Interviewer: What makes this site hard to bind?

Designer: It mixes greasy and charged ground. The target is an EVE domain-containing protein from Linum, and its hydrophobic and aromatic patches sit among lysines, arginines and acids. A binder has to bury side chains in the first without stranding charges beside the second. Ours is a 63-residue minibinder: two helices, a proline-rich loop and an aspartate-rich tail.

Interviewer: Here are the sequences we start from.
Target: MMTMRGKDEKRFWLLKTEAAEWSWEDQAANGGLSNWDGVKNKQAQKNLKSMRIGDLCFFYHSGARARRVVGVVTVAKEWHEATGAVDVMAVGEMRRPVDLKEMKADGGLQGFVLFRQPRLSVVAVPVEVWERVCELGGGFQGDGKAAGGGEED
Starting binder: QPDFLSEEEADKKFKYFPEARRAYLNYVAAQESGGAPPSPPSAAYASYGGDDDDDDDDDDDDQ

Co-folded model of the target and the binder:
Amino acid sequence: MMTMRGKDEKRFWLLKTEAAEWSWEDQAANGGLSNWDGVKNKQAQKNLKSMRIGDLCFFYHSGARARRVVGVVTVAKEWHEATGAVDVMAVGEMRRPVDLKEMKADGGLQGFVLFRQPRLSVVAVPVEVWERVCELGGGFQGDGKAAGGGEED
Amino acid sequence: QPDFLSEEEADKKFKYFPEARRAYLNYVAAQESGGAPPSPPSAAYASYGGDDDDDDDDDDDDQ
């Protein structure tokens, strides 16, 4: 009866954006806020419709160069039909960007859908994948942990 | 379902992410002021030209 706790309370996602068009810096320069309304792929829209307020998303730079997770946003407004969008708010930068090559080389990330569906711009991220990518990047600003693996000494 | 979480609900949702909680409350305040959130340009979402390439040698990952 109490077996359902925690598994569906918070979900994790990855949002692809071409950095030349809308980068993490562009997000930050706009108050950390964006209306994610340009997703036309039906599978990606299905993922957006599943998002809840408080879900966390990796902000992933796609395109020809520097394919990497650079930051984390949170879902601030769930899918609204008028714009076909969710709203997301910036939470914080990854302490170290996590390159696609680095993720592919990690044995703990085999089977991550990102590697198999390069055209899917909104990707579901299982909690164990989320945690592993965060480990690779040293966590993110605002993760509630005192710079966990980021000891400088 | 309300469009915005209350502060109590936000505290629960973001209890391990205090910067996310602050960001969310700032979002609510901005929406109550009537500002429209900015939208990335359509080209930012394009995946068929940029995401379908294989610059990486990922198909040589025989394990």

Designer: Each round tests one or more swaps on the running best, the strongest design so far. Structures and outcomes alike are computed predictions; no assay stands behind them.

Interviewer: Round one puts A43S + Y45T in the binder's long loop. Should I expect a boost in binding?

Designer: No, a decline is predicted. In the starting design, A43 packs against the target's E21, while Y45 lies on W36, G38 and V39 and its side chain hydrogen-bonds to the backbone of D37. The variant has no reliable modelled pose, so its new contacts can't be read. Threonine has no ring to lay on W36, which may be the cost, but the swaps came together. The start remains the running best.

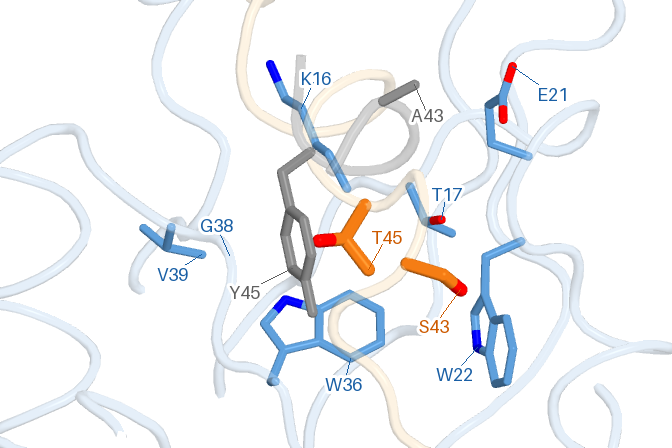
Binder swaps Y45T and A43S near target residues E21, W36, G38 and V39, with old side chains gray, new ones orange and the target's blue. In every panel, a dashed line is a polar contact in that particular model; the text counts only contacts that most of the models share.

Interviewer: Next is Y27K + S39G + D51L: one swap in helix 2, one in the loop, one in the tail. Relative to the running best, is this a tighter or a looser binder?

Designer: Looser, by a large predicted margin. Y27 packs on the target's L33, A76, K77, D87 and M89 and hydrogen-bonds to D87. S39 hydrogen-bonds to N35 and D37, and D51 forms a salt bridge with K16. Again no dependable pose emerges. All three swaps put existing contacts at risk, and I can't divide the blame. Lysine's lack of an aromatic ring is one plausible factor. The running best is unchanged.

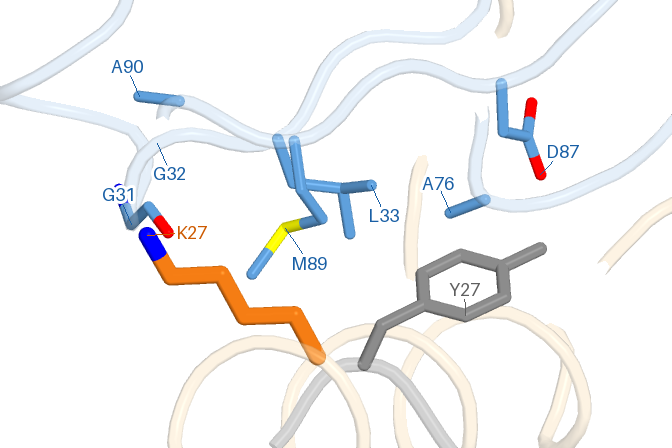
Binder swap Y27K near target residues L33, A76, D87 and M89.

Interviewer: Now F17W alone, just before helix 2. After it, how well does this binder bind?

Designer: Probably less well than before. F17 packs on the target's K10, L56, F140 and D143. Tryptophan is also aromatic, but larger, and may not fit the same space. That is a guess, because the model settles on no clear pose. F17 stays.

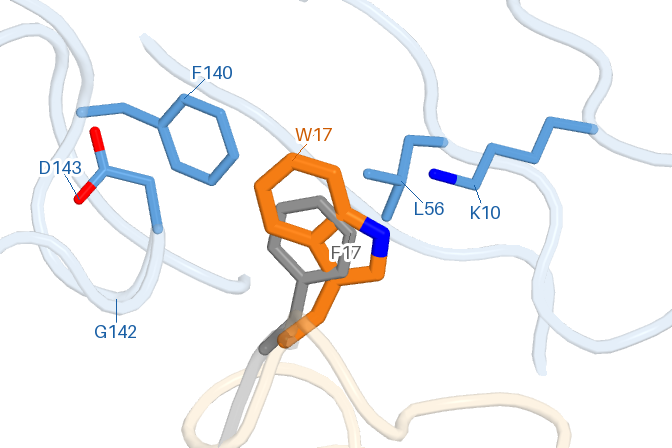
Binder swap F17W near target residues K10, L56, F140 and D143.

Interviewer: Same position, different chemistry: F17E, joined by K13R in helix 1. Is that an upgrade over the running best?

Designer: Yes, a predicted upgrade, and both swaps carry forward. E17 keeps packing on K10 and L56 and adds a salt bridge with K10, while the contacts with F140 and D143 go. R13 keeps its backbone hydrogen bond to K10 and gains a salt bridge with E78, though it sits near the like-charged R52. The pose shifts too: F14 now also packs on I53, and A23 loses M89. The new charge pairs may help, but the pair of swaps can't be separated.

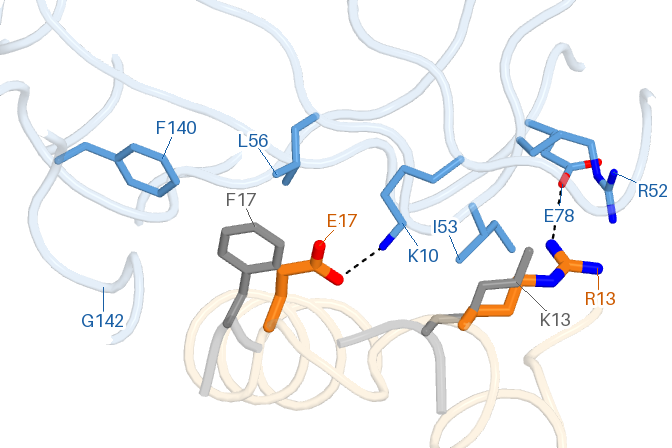
Binder swaps F17E and K13R near target residues K10, R52, L56 and E78.

Interviewer: With E17 in place, we try E17H, plus Y48F + G50A in the stretch leading to the tail. Should I expect a boost?

Designer: No, the prediction is a decline. H17 still packs on L56, but a hydrogen bond to K10 replaces the salt bridge. Positions 48 and 50 have no steady target contact before or after. Elsewhere, S39 loses its hydrogen bond to N35 and P41 its packing on E21. Histidine is probably a weaker partner for a lysine than glutamate is, though the shifted pose muddies that reading. E17, Y48 and G50 stay.

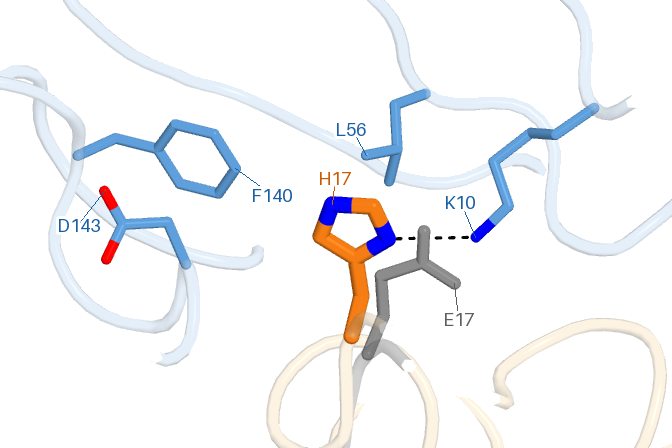
Binder swap E17H near target residues K10, L56, F140 and D143.

Interviewer: Then F14N + A20M + Q31M, spread over both helices. Tighter or looser than the running best?

Designer: Looser, and far so by prediction. F14 packs on I53 and G54, A20 on T74 and V91, and Q31 only grazes L33. The variant yields no trustworthy pose. Polar asparagine is a poor stand-in for phenylalanine on a greasy surface, which may matter most, but nothing here isolates it. The running best holds.

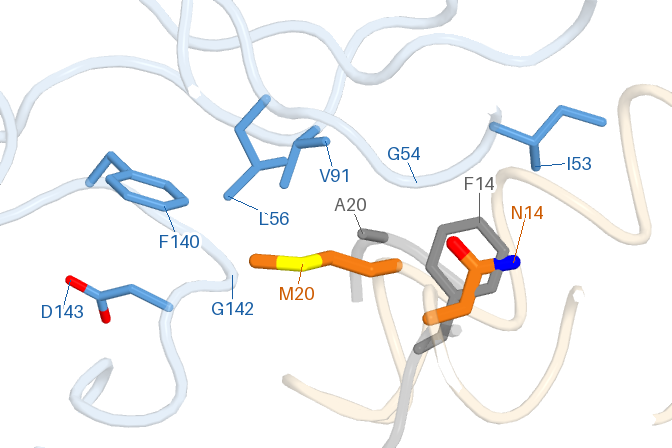
Binder swaps F14N and A20M near target residues I53, G54, L56 and V91.

Interviewer: Over to the acidic tail, with D53E + D58K. How well does the binder bind after that?

Designer: Probably about as well as before. D53 lightly touches P118 and R119, and E53 lightly touches P118 alone. D58's faint contact with K104 disappears. P37 gains packing on D87 while E17 loses L56. These tail contacts were slight to begin with, so there was perhaps little to lose. Neither swap is kept.

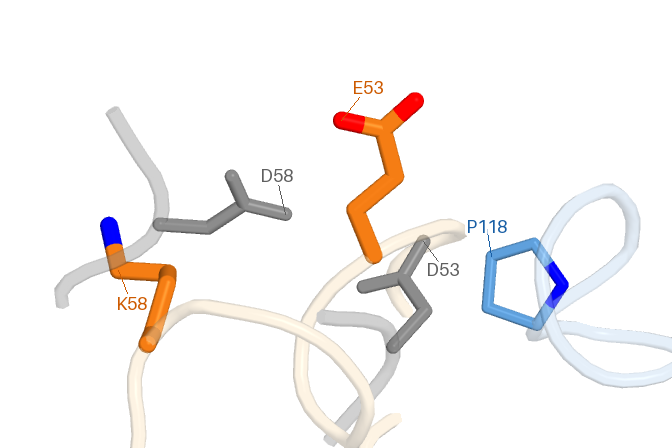
Binder swaps D53E and D58K near target residue P118.

Interviewer: N26R + P38A, one in helix 2 and one in the loop. An upgrade?

Designer: Yes, it's a predicted upgrade, and both are kept. R26 brushes M89, as N26 did, and now A90 too. A38 gives up packing on W22 and L33 but keeps N30 and the backbone-to-backbone hydrogen bond with N35. F14 gains T74, R13 loses its backbone hydrogen bond to K10, and E17 loses its packing on K10 and L56. On balance, the contacts don't explain the gain.

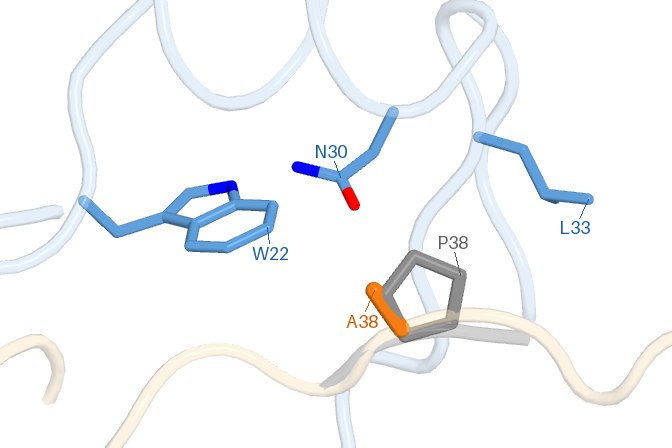
Binder swap P38A near target residues W22, N30 and L33.

Interviewer: Next, L5Y + R26Q, which revisits position 26. Should I expect a boost?

Designer: No, expect a decline, on the prediction. Y5 packs on I53 just as L5 does, and Q26 packs on M89 but drops A90. Meanwhile R13 trades its salt bridge with E78 for one with the target's D55, F14 loses T74, and Y48 loses G63. Those knock-on losses may matter more than the direct ones. L5 and R26 stay.

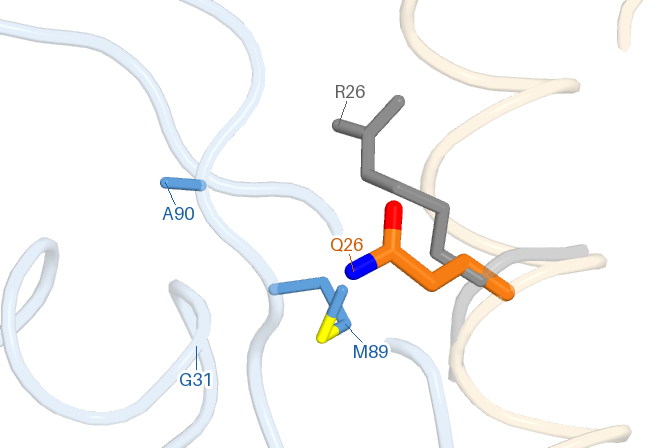
Binder swap R26Q near target residues G31, M89 and A90.

Interviewer: L5M + Y45L, then. Is the variant tighter or looser than the running best?

Designer: Looser, as predicted. M5 still packs on I53. L45 still packs on W36, G38 and V39, and adds T17, but it loses the tyrosine's hydrogen bonds to the backbone of D37 and G38. Leucine can't make those bonds with its side chain, a likely part of the cost. R13's salt bridge also moves from E78 to D55, and S39 loses N35. The running best is unchanged.

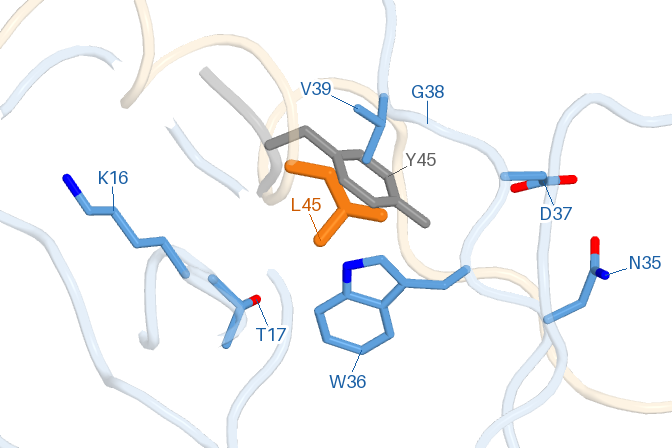
Binder swap Y45L near target residues T17, W36, D37, G38 and V39.

Interviewer: G35V + S42A + D60Y changes two loop positions and one in the tail. How well does it bind?

Designer: Probably better than before, so all three go forward. Yet V35 and A42 make no steady target contact, and neither did the residues they replace. Y60 just grazes G63 and A64. A38 picks up W22, while S39 loses its hydrogen bond to N35. The contacts leave the gain largely unexplained.

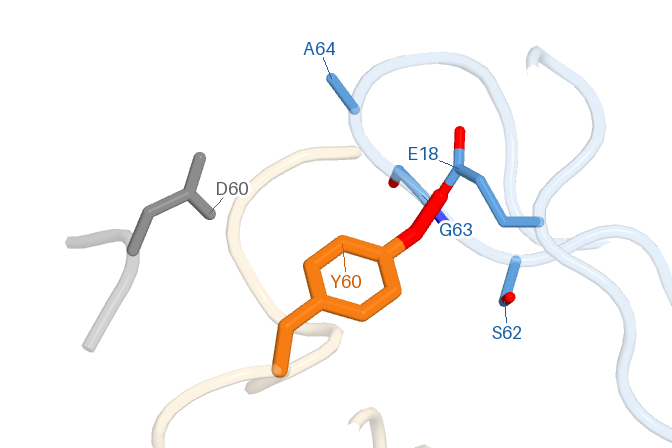
Binder swap D60Y near target residues E18, G63 and A64.

Interviewer: A single swap in helix 2: E19A. Is it an upgrade over the running best?

Designer: Yes, a predicted upgrade, and it is kept. Both E19 and A19 pack on G142. The pose shifts so that A20 also reaches T74 and A23 reaches V91. E19 had no salt bridge with the target, so removing its charge may cost little. Here the gain belongs to one swap.

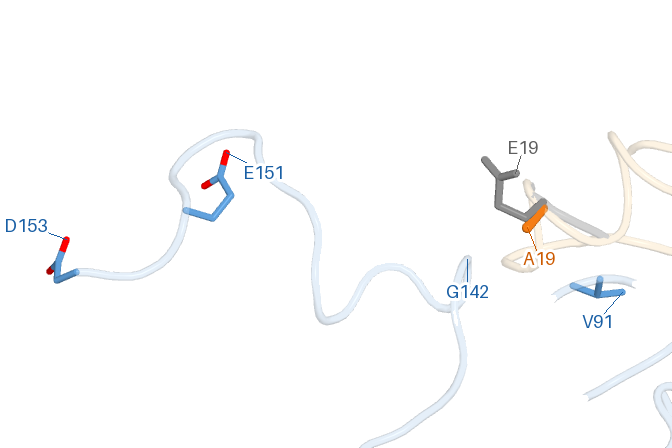
Binder swap E19A near target residues V91 and G142.

Interviewer: K12R + A43S brings back a swap from round one. Should I expect a boost?

Designer: No, no change is predicted. R12 keeps the salt bridge with D8 but not the packing on it. S43 still packs on E21 and adds a hydrogen bond to it. Arginine preserves the positive charge, which fits a neutral result. K12 and A43 stay.

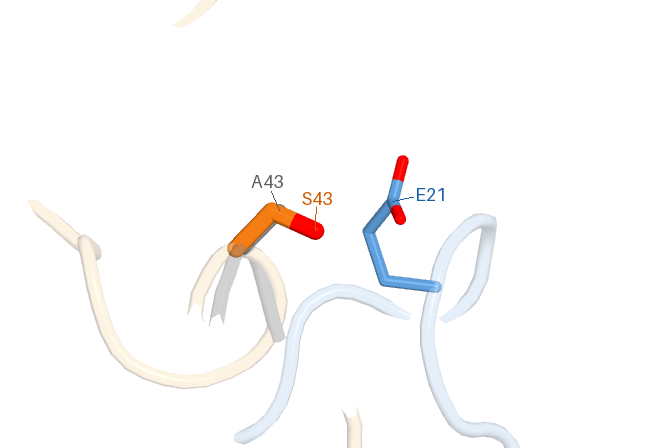
Binder swap A43S near target residue E21.

Interviewer: D3N + D55Y, one near the start of the chain and one in the tail. Tighter or looser?

Designer: Neither; predicted affinity matches the running best. Position 3 has no steady target contact either way. Y55 loses the backbone hydrogen bond that the binder's D55 makes to K104, and A23 loses V91. Those losses seem to count for little, and the contacts don't show why. The running best stays put.

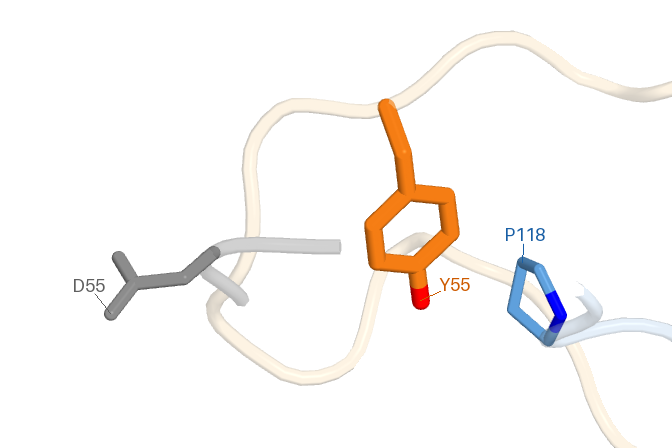
Binder swap D55Y near target residue P118.

Interviewer: A20V, alone in helix 2. How well does this one bind?

Designer: Probably about as well as before. V20 keeps T74 but loses V91. R26 gains a side-chain hydrogen bond to the backbone of G31, while R13 loses its salt bridge with E78 and F14 its packing on I53. Gains and losses may roughly offset. A20 stays.

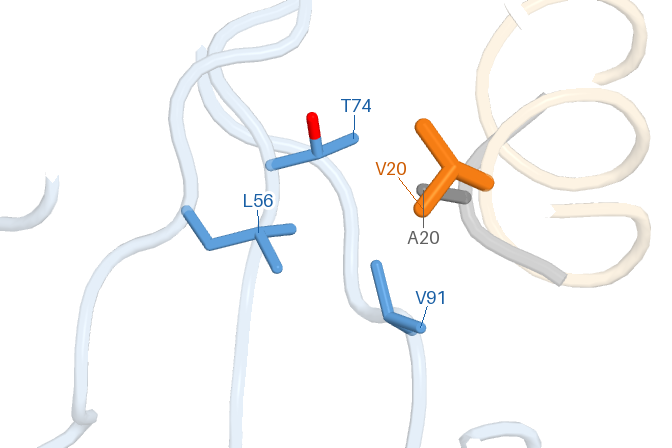
Binder swap A20V near target residues L56, T74 and V91.

Interviewer: And E17D + D54G. Is that an upgrade?

Designer: No, it's a sideways move by prediction. D17 keeps the salt bridge with K10 and packs on it, but loses L56. G54 gives up D54's salt bridge with R67 and only grazes K104. Keeping the acid at 17 may help hold the level. Neither swap is adopted.

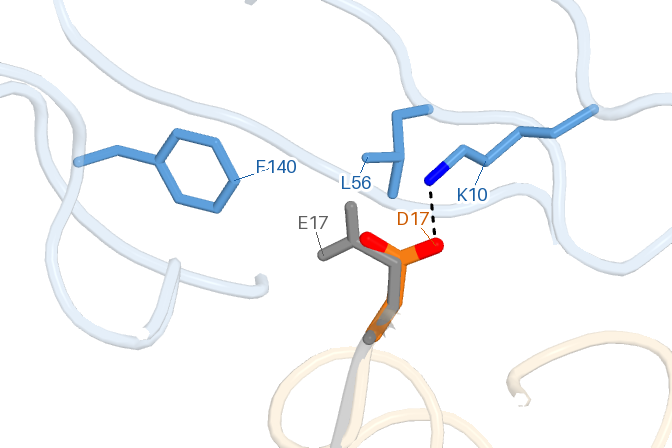
Binder swap E17D near target residues K10, L56 and F140.

Interviewer: So which design stands at the end?

Designer: The one from the E19A round. It carries K13R, F17E, E19A, N26R, G35V, P38A, S42A and D60Y, and is predicted to bind far better than the start, with a confident modelled interface.
Final binder: QPDFLSEEEADKRFKYEPAARRAYLRYVAAQESGVAPASPPAAAYASYGGDDDDDDDDDYDDQ

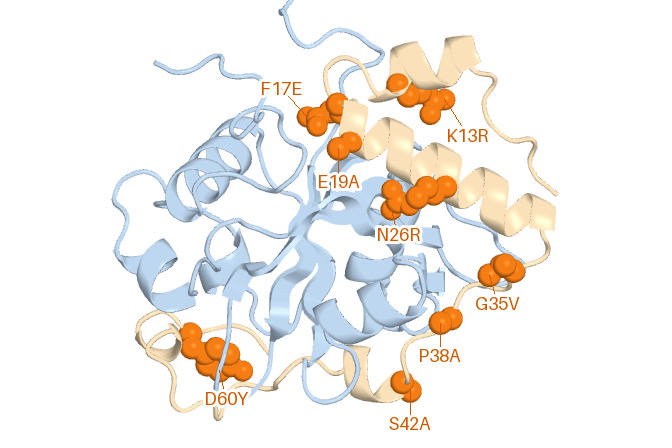
The whole final complex, with the target pale blue, the binder pale orange and the side chains that differ from the start as orange spheres.

Interviewer: What does this target want from a binder?

Designer: The predictions favor a greasy core with charges placed opposite their partners. F14 covers I53, G54 and T74, and Y27 covers L33, A76 and M89 while bonding to D87. Polar or charged replacements there came only in rounds that fell far, though never alone. At 45, keep tyrosine: it covers W36 and bonds to the backbone of D37, and both rounds that replaced it declined, each with a companion swap.

Position 17 favors an acid facing K10. Glutamate and aspartate hold up, while tryptophan alone does worse, as does histidine in company. Arginine at 13 can pair with E78, and a positive residue at 12 with D8. At 19, small and uncharged beats glutamate; at 20, alanine and valine come out level. The tail tolerates several changes, so single contacts there look expendable. Avoid trading away rings on the greasy patches, or the acid beside K10.